Target, a GCN5-related N-acetyltransferase from Exiguobacterium: MKEKYYFDVFPELTSERLLLREIRLSEANHMIEITVYDGHQAQNSRDVIRILSQIALDYLNGDGITWGLYLKSTGEFIGNCCFCRGYQNNIAEIGYVLKPDFRGYGYMTEAVKTVTRFGLQDMKVSQVCAYTELENHASQSVLLKAGFTTGICDQDSHQFIFR

Starting minibinder, 73 residues: MILLVFLKSRSSNPAIIEILFEEDVEPEDLEMRRRKADGRKYIRVTLDEEDARRLARRMREVGGEEVELRDDN

A model of the two together, with the target as the first chain:
Amino acid sequence: MKEKYYFDVFPELTSERLLLREIRLSEANHMIEITVYDGHQAQNSRDVIRILSQIALDYLNGDGITWGLYLKSTGEFIGNCCFCRGYQNNIAEIGYVLKPDFRGYGYMTEAVKTVTRFGLQDMKVSQVCAYTELENHASQSVLLKAGFTTGICDQDSHQFIFR
Amino acid sequence: MILLVFLKSRSSNPAIIEILFEEDVEPEDLEMRRRKADGRKYIRVTLDEEDARRLARRMREVGGEEVELRDDN
Repeated sequence: MKEKYYFDVFPELTSERLLLREIRLSEANHMIEITVYDGHQAQNSRDVIRILSQIALDYLNGDGITWGLYLKSTGEFIGNCCFCRGYQNNIAEIGYVLKPDFRGYGYMTEAVKTVTRFGLQDMKVSQVCAYTELENHASQSVLLKAGFTTGICDQDSHQFIFR
Repeated sequence: MILLVFLKSRSSNPAIIEILFEEDVEPEDLEMRRRKADGRKYIRVTLDEEDARRLARRMREVGGEEVELRDDN
């Protein structure tokens, strides 16, 4: 069973230090260094726009949602956090990335907690999951600090779960 | 002027985006929207009248897309 979640207005979220809001296509220039399209590093803003347009379509189809992460203090875009692969069996898969200069300050843990709470409490998804590469200890630390527990570990990835 | 390009399927989006790039449409002039009345998804493009009419013909002829032109007065 694959649920769909529609929003009349993009659900903006806030945390202690962050505003989480919709990313505009005009902001693509700020995202090149953190964007991968179809397995390839984005080369320019047009590569990012191709991805953002697909993200927007998935959002309109009820199949996902991506928040841009913005510092309240400066307004600066620092990364994104999403429910990115549909909602099979009412499970939301969370994904996230920060620009390198903003890593190590707890921002991603803060964002992941905020988005996970929204999924469970407001959208009523049954659980939130994440998958990390085996070697991605920074991402695993974010998930553990956010309260996720370990799930299945296979040859390619670690699963993390929050219910 | 406002051009609406209605998506026939999810798979038509990449081709429409490439046409918009070939026409040098700026990202500030593009929005992805869903029409509430019928749930149809479309790309909303803001252009001057000459470019909008040319792009509308191209979308119909090359891609077979349904389009609407609207005055943005």

The site is mostly helical, taking in target Leu25, Ser26 and a face running from Arg46 to Asn61, with Tyr6 on a loop. All structures and outcomes here are model predictions, untested by experiment. Every swap is in the binder, and each variant is built on and compared with the current lead, the best design so far.

Problem: Arg34, on strand 2, grazes target Leu60. What does Arg34Leu do?

Solution: Predicted affinity is much lower, and no reliable binding pose emerges. So faint a contact does not explain the drop.

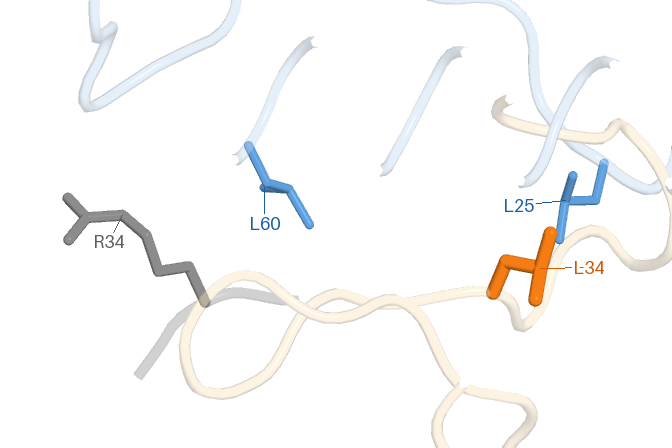
Arg34Leu overlaid on the earlier pose near target Leu25 and Leu60, with the old side chain gray, the new one orange and target residues blue. The close-ups each come from a single predicted structure, whose polar contacts are dashed; a bond that most other predictions lack is treated as absent in the text.

Problem: Asn13 in helix 1 hydrogen-bonds to target Ser53 and touches Leu57. Lys41 on strand 3 lies against target Leu57 and Leu60 and hydrogen-bonds to Asn61. Binder Arg57, in helix 2, has no steady contact. How do Asn13Ser, Lys41Ile and Arg57Glu fare together?

Solution: Predicted affinity is higher, making this the current lead. Ser13 only brushes the target, Glu57 stays clear, and Ile41 keeps both leucine contacts. A nonpolar side chain may suit those leucines, though no swap is isolated.

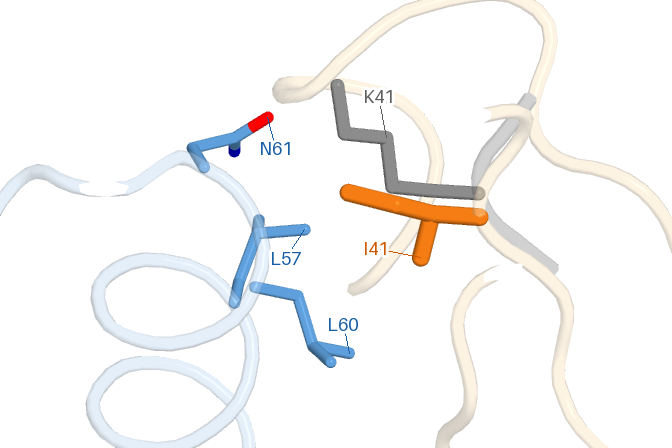
Lys41Ile with target Leu57, Leu60 and Asn61.

Problem: Arg10 in helix 1 forms salt bridges with target Asp58 and Asp63, touches Asn61 and sits near the like-charged Lys4. What follows from Arg10Gln?

Solution: The variant has much lower predicted affinity. Gln10 touches target Leu57 and hydrogen-bonds to Asn61, but a neutral amide cannot form the salt bridges, which probably matter more.

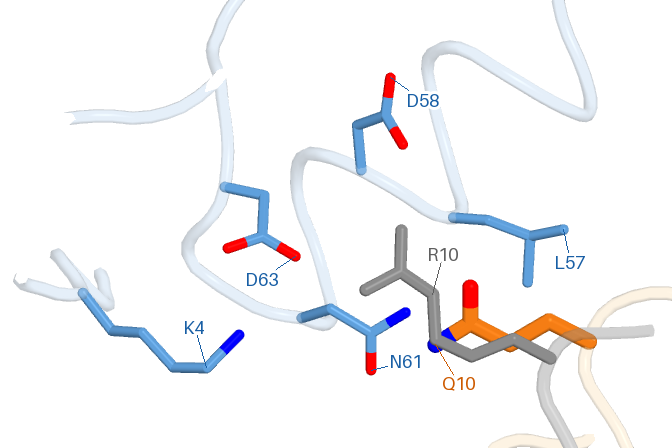
Arg10Gln with target Leu57, Asp58, Asn61 and Asp63.

Problem: Arg10 pairs with the target aspartates, Phe21 in helix 1 rests on target Arg46, Ile49 and Arg50, and Arg34 now meets target Tyr6 and Leu60. What about Arg10Ser, Phe21Val and Arg34Met?

Solution: Predicted affinity is far lower, with no dependable pose. Two positive charges and an aromatic ring go at once, so their shares cannot be separated.

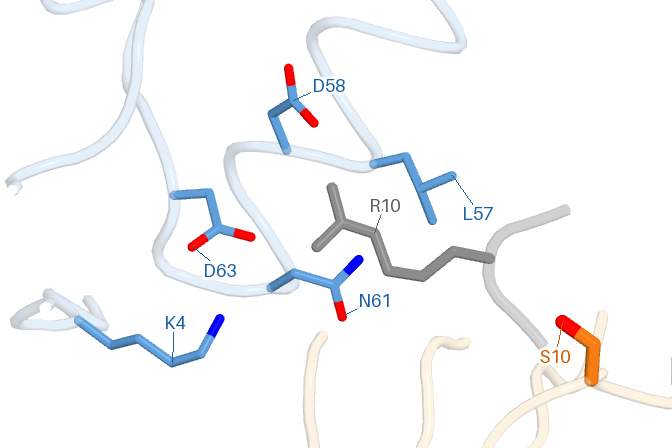
Arg10Ser overlaid on the earlier pose near target Asp58 and Asp63.

Problem: Loop residue Leu7 skims target Leu57, Arg10 bridges the aspartates, and Glu18 in helix 1 pairs with target Arg50. How do Leu7Glu, Arg10Lys and Glu18Tyr compare?

Solution: Much lower predicted affinity results, and the placement is uncertain. Lysine preserves the charge at position 10, but that is not enough in this combination.

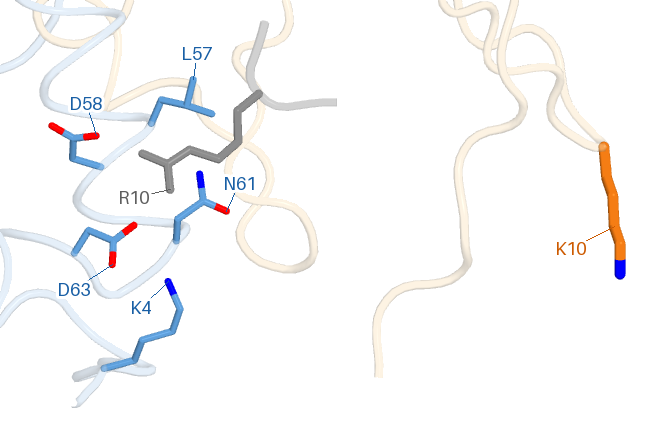
Arg10Lys overlaid on the earlier pose near target Asp58 and Asp63.

Problem: Glu18 pairs with target Arg50, Phe21 covers target Arg46, Ile49 and Arg50, and loop residue Pro27 touches Ile49. What comes of Glu18Ile, Phe21Leu and Pro27Lys?

Solution: Predicted affinity is lower. Ile18 meets target Arg46, Leu21 just reaches Ile49, and Lys27 lies against Leu25 and Ser26. The lost salt bridge and ring packing may both contribute.

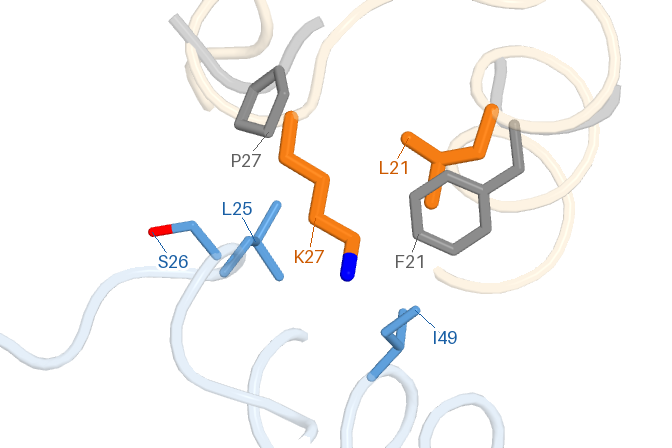
Phe21Leu and Pro27Lys near target Leu25, Ser26 and Ile49, with the old binder overlaid on the new pose.

Problem: Pro27 sits against target Ile49. What does Pro27Asn do alone?

Solution: This variant's predicted affinity is lower. Asn27 still touches Ile49, so contacts offer no explanation. Proline's rigid ring may help shape the loop.

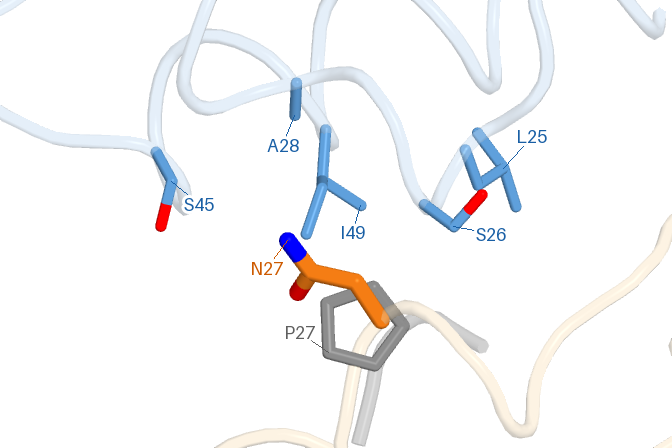
Pro27Asn with target Leu25, Ser26 and Ile49.

Problem: At that same contact with target Ile49, how does Pro27Glu fare?

Solution: Predicted affinity is much lower. The contact persists, but glutamate probably loosens the loop while placing a charge beside a nonpolar side chain.

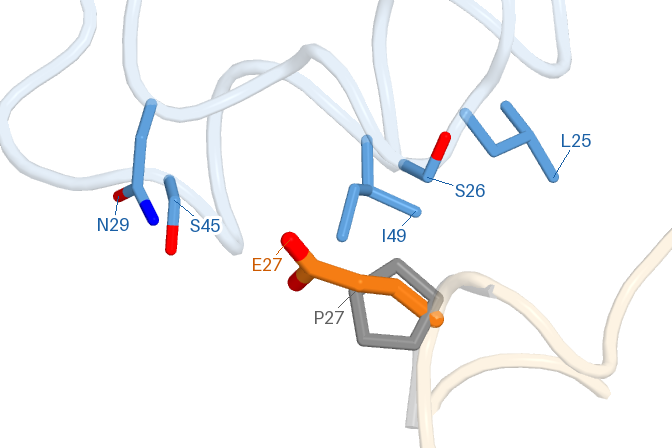
Pro27Glu with target Leu25, Ser26 and Ile49.

Problem: Arg10 reaches the target aspartates, and Ile17 in helix 1 touches target Ser53. What is the effect of Arg10Ser with Ile17Lys?

Solution: The pair gives far lower predicted affinity and no trustworthy pose. Losing Arg10 could suffice, leaving the role of Lys17 unclear.

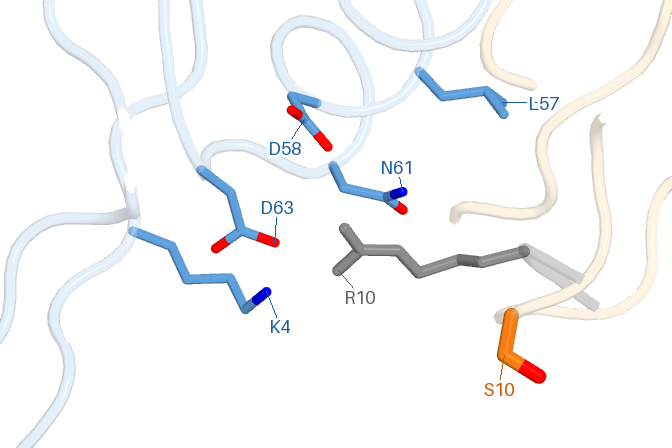
Arg10Ser with target Asp58, Asn61 and Asp63.

Problem: Leu7 skims target Leu57. Phe21 rests on target Arg46, Ile49 and Arg50, with a backbone hydrogen bond to Arg46. Met32 on strand 2 covers target Ser53, Ala56 and Leu57. What about Leu7Phe, Phe21Tyr and Met32Phe?

Solution: Predicted affinity comes out lower. Phe7 settles against target Leu57 and Phe32 adds Leu25, but Tyr21 retains only its packing against Arg46. That loss may outweigh the gains.

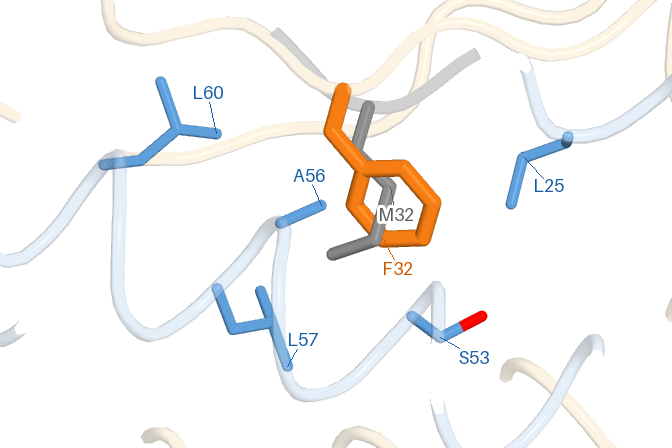
Met32Phe with target Leu25, Ser53, Ala56 and Leu57.

Problem: Arg10 and Glu18 make salt bridges to the target, and Pro27 touches target Ile49. How do Arg10Thr, Glu18Asp and Pro27Thr fare?

Solution: Predicted affinity is much lower. Asp18 still pairs with target Arg50 and Thr27 still meets Ile49, while Thr10 makes only glancing contacts. The missing arginine and proline are both plausible causes.

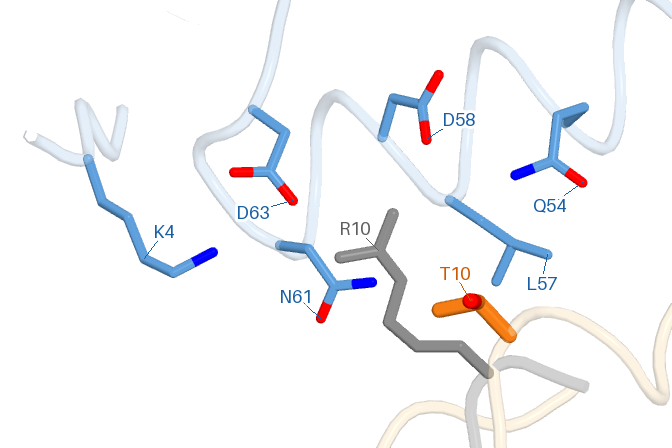
Arg10Thr with target Gln54, Leu57, Asp58 and Asp63.

Problem: Arg34 lies against target Tyr6 and Leu60. What does Arg34Ser do?

Solution: It yields lower predicted affinity. Ser34 has no lasting contact, and binder Met32 and Ile41 lose target Leu57. Since leucine also fares poorly here, arginine's charge or reach may help seat the strand.

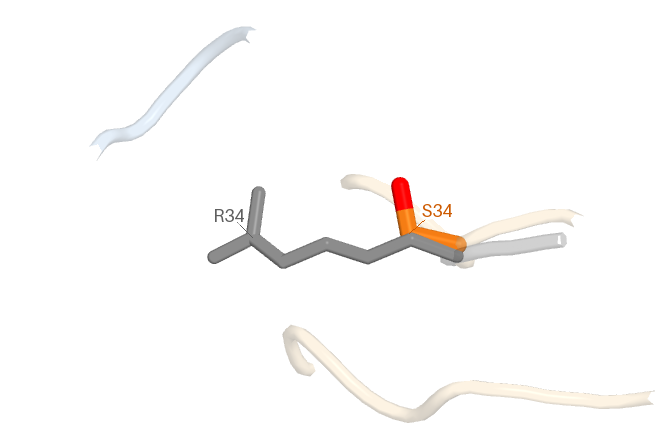
Arg34Ser, with the old binder overlaid on the new pose and no target residue near enough to draw.

Problem: Met32 covers target Ser53, Ala56 and Leu57. What happens with Met32Tyr?

Solution: Predicted affinity is higher, and the variant becomes the current lead. Tyr32 keeps all three contacts and hydrogen-bonds to target Ser53. A ring with a polar tip seems to suit this partly polar patch.

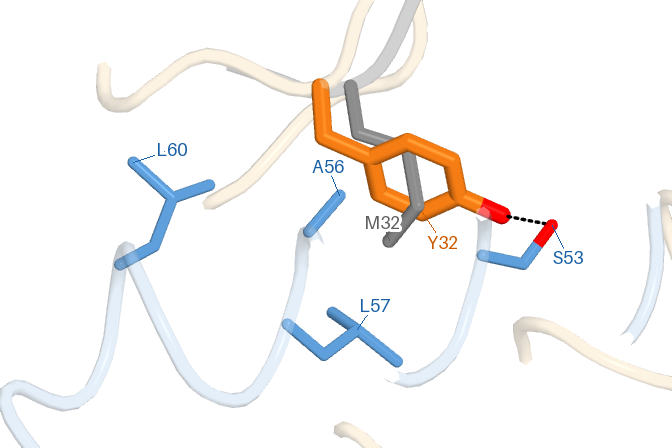
Met32Tyr with target Ser53, Ala56, Leu57 and Leu60.

Problem: Glu18 pairs with target Arg50, while Arg33 on strand 2 grazes target Leu60. What follows from Glu18Lys and Arg33Tyr?

Solution: Far lower affinity is predicted. Tyr33 grazes Leu60 as before, but Lys18 has no steady partner. Reversing the charge opposite Arg50 is the likelier cause, though it is not tried alone.

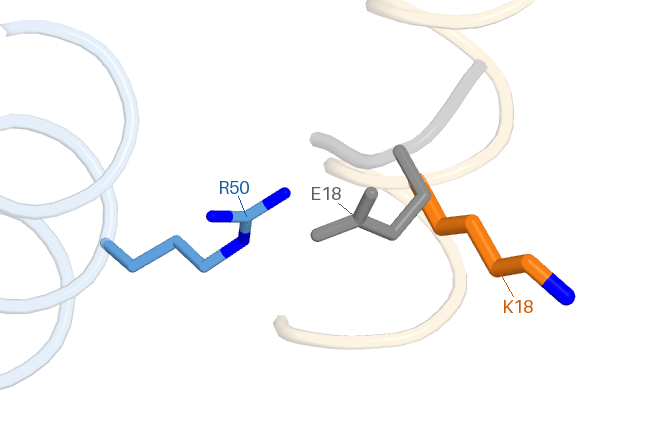
Glu18Lys with target Arg50.

Problem: Loop residue Lys8 has no regular target contact, and Leu30 on strand 2 touches target Leu25. How do Lys8Ala and Leu30Met compare?

Solution: Predicted affinity is higher, so both swaps enter the current lead. Ala8 stays off the target and Met30 still touches Leu25. These unchanged contacts explain neither the gain nor which swap supplies it.

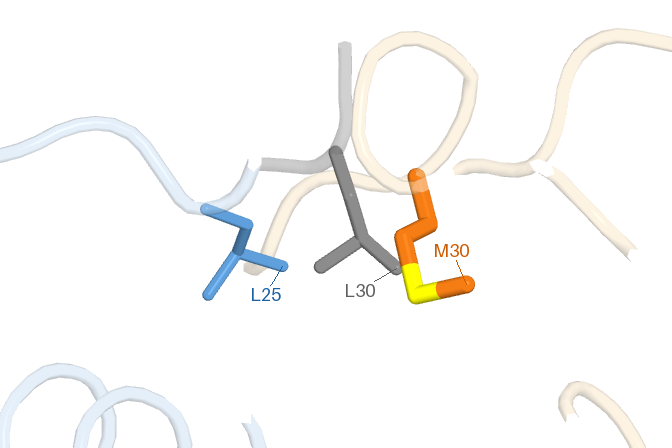
Leu30Met with target Leu25.

Problem: Phe21 rests on target Arg46, Ile49 and Arg50, and Tyr32 hydrogen-bonds to target Ser53. What do Phe21Ile and Tyr32Trp do?

Solution: Predicted affinity is much lower. Ile21 keeps the same partners, but Trp32 loses target Ser53, and Arg10 loses Leu57 and its Asp58 salt bridge. The larger ring may shift the binder, although Ile21 could contribute.

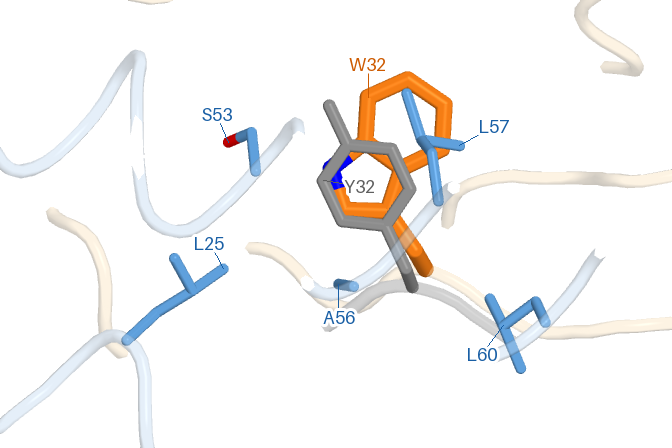
Tyr32Trp with target Ser53, Ala56 and Leu57.

Problem: Glu18 pairs with target Arg50, and Pro27 now nestles against target Leu25, Ser26 and Ile49. What about Glu18Gln with Pro27Met?

Solution: The variant has far lower predicted affinity and no convincing pose. Losing either the charge pair or the loop's rigidity could be responsible.

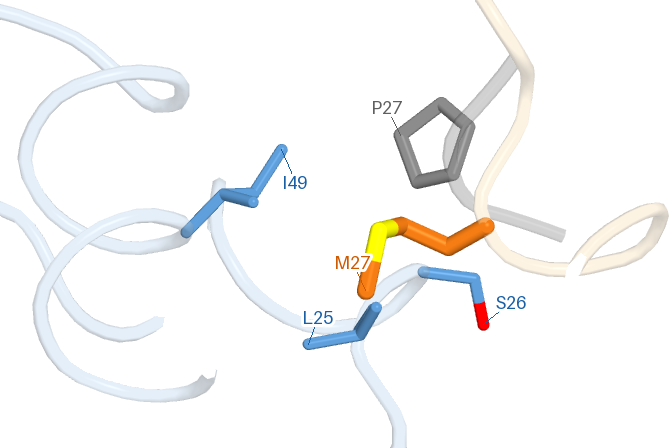
Pro27Met overlaid on the earlier pose near target Leu25, Ser26 and Ile49.

The best design carries Lys8Ala, Asn13Ser, Leu30Met, Met32Tyr, Lys41Ile and Arg57Glu. Its predicted affinity is much higher than the starting design's, and its interface is modelled with confidence.

Final sequence: MILLVFLASRSSSPAIIEILFEEDVEPEDMEYRRRKADGRIYIRVTLDEEDARRLAERMREVGGEEVELRDDN

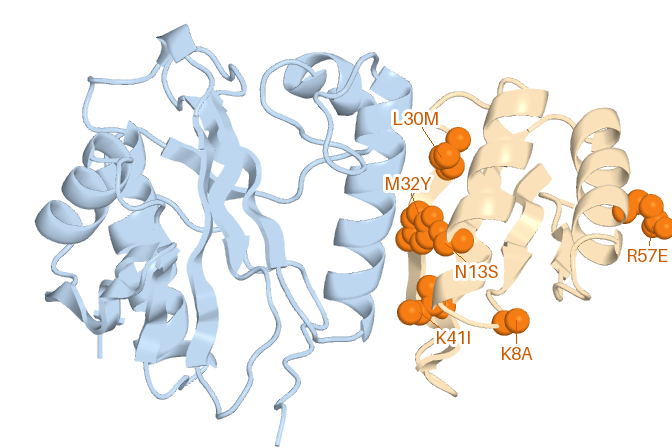
The final complex, with the target pale blue, the binder pale orange and side chains that differ from the start as orange spheres.

For this target, the predictions favor nonpolar packing flanked by complementary charges. Binder position 10 suits arginine, opposite target Asp58, while acidic residues at 18 and 24 meet target Arg50 and Arg46. Phe21 and a rigid Pro27 cover target Ile49, with Met30 beside target Leu25. Position 32 suits tyrosine, which packs against target Ala56 and Leu57 and hydrogen-bonds to Ser53. Nonpolar Ile41 meets target Leu57 and Leu60, and Arg34 reaches target Tyr6.

Single swaps argue against replacing Arg10, Pro27 or Arg34. Combined swaps suggest, less firmly, avoiding the loss of negative charge at 18, any departure from phenylalanine at 21, and tryptophan at 32.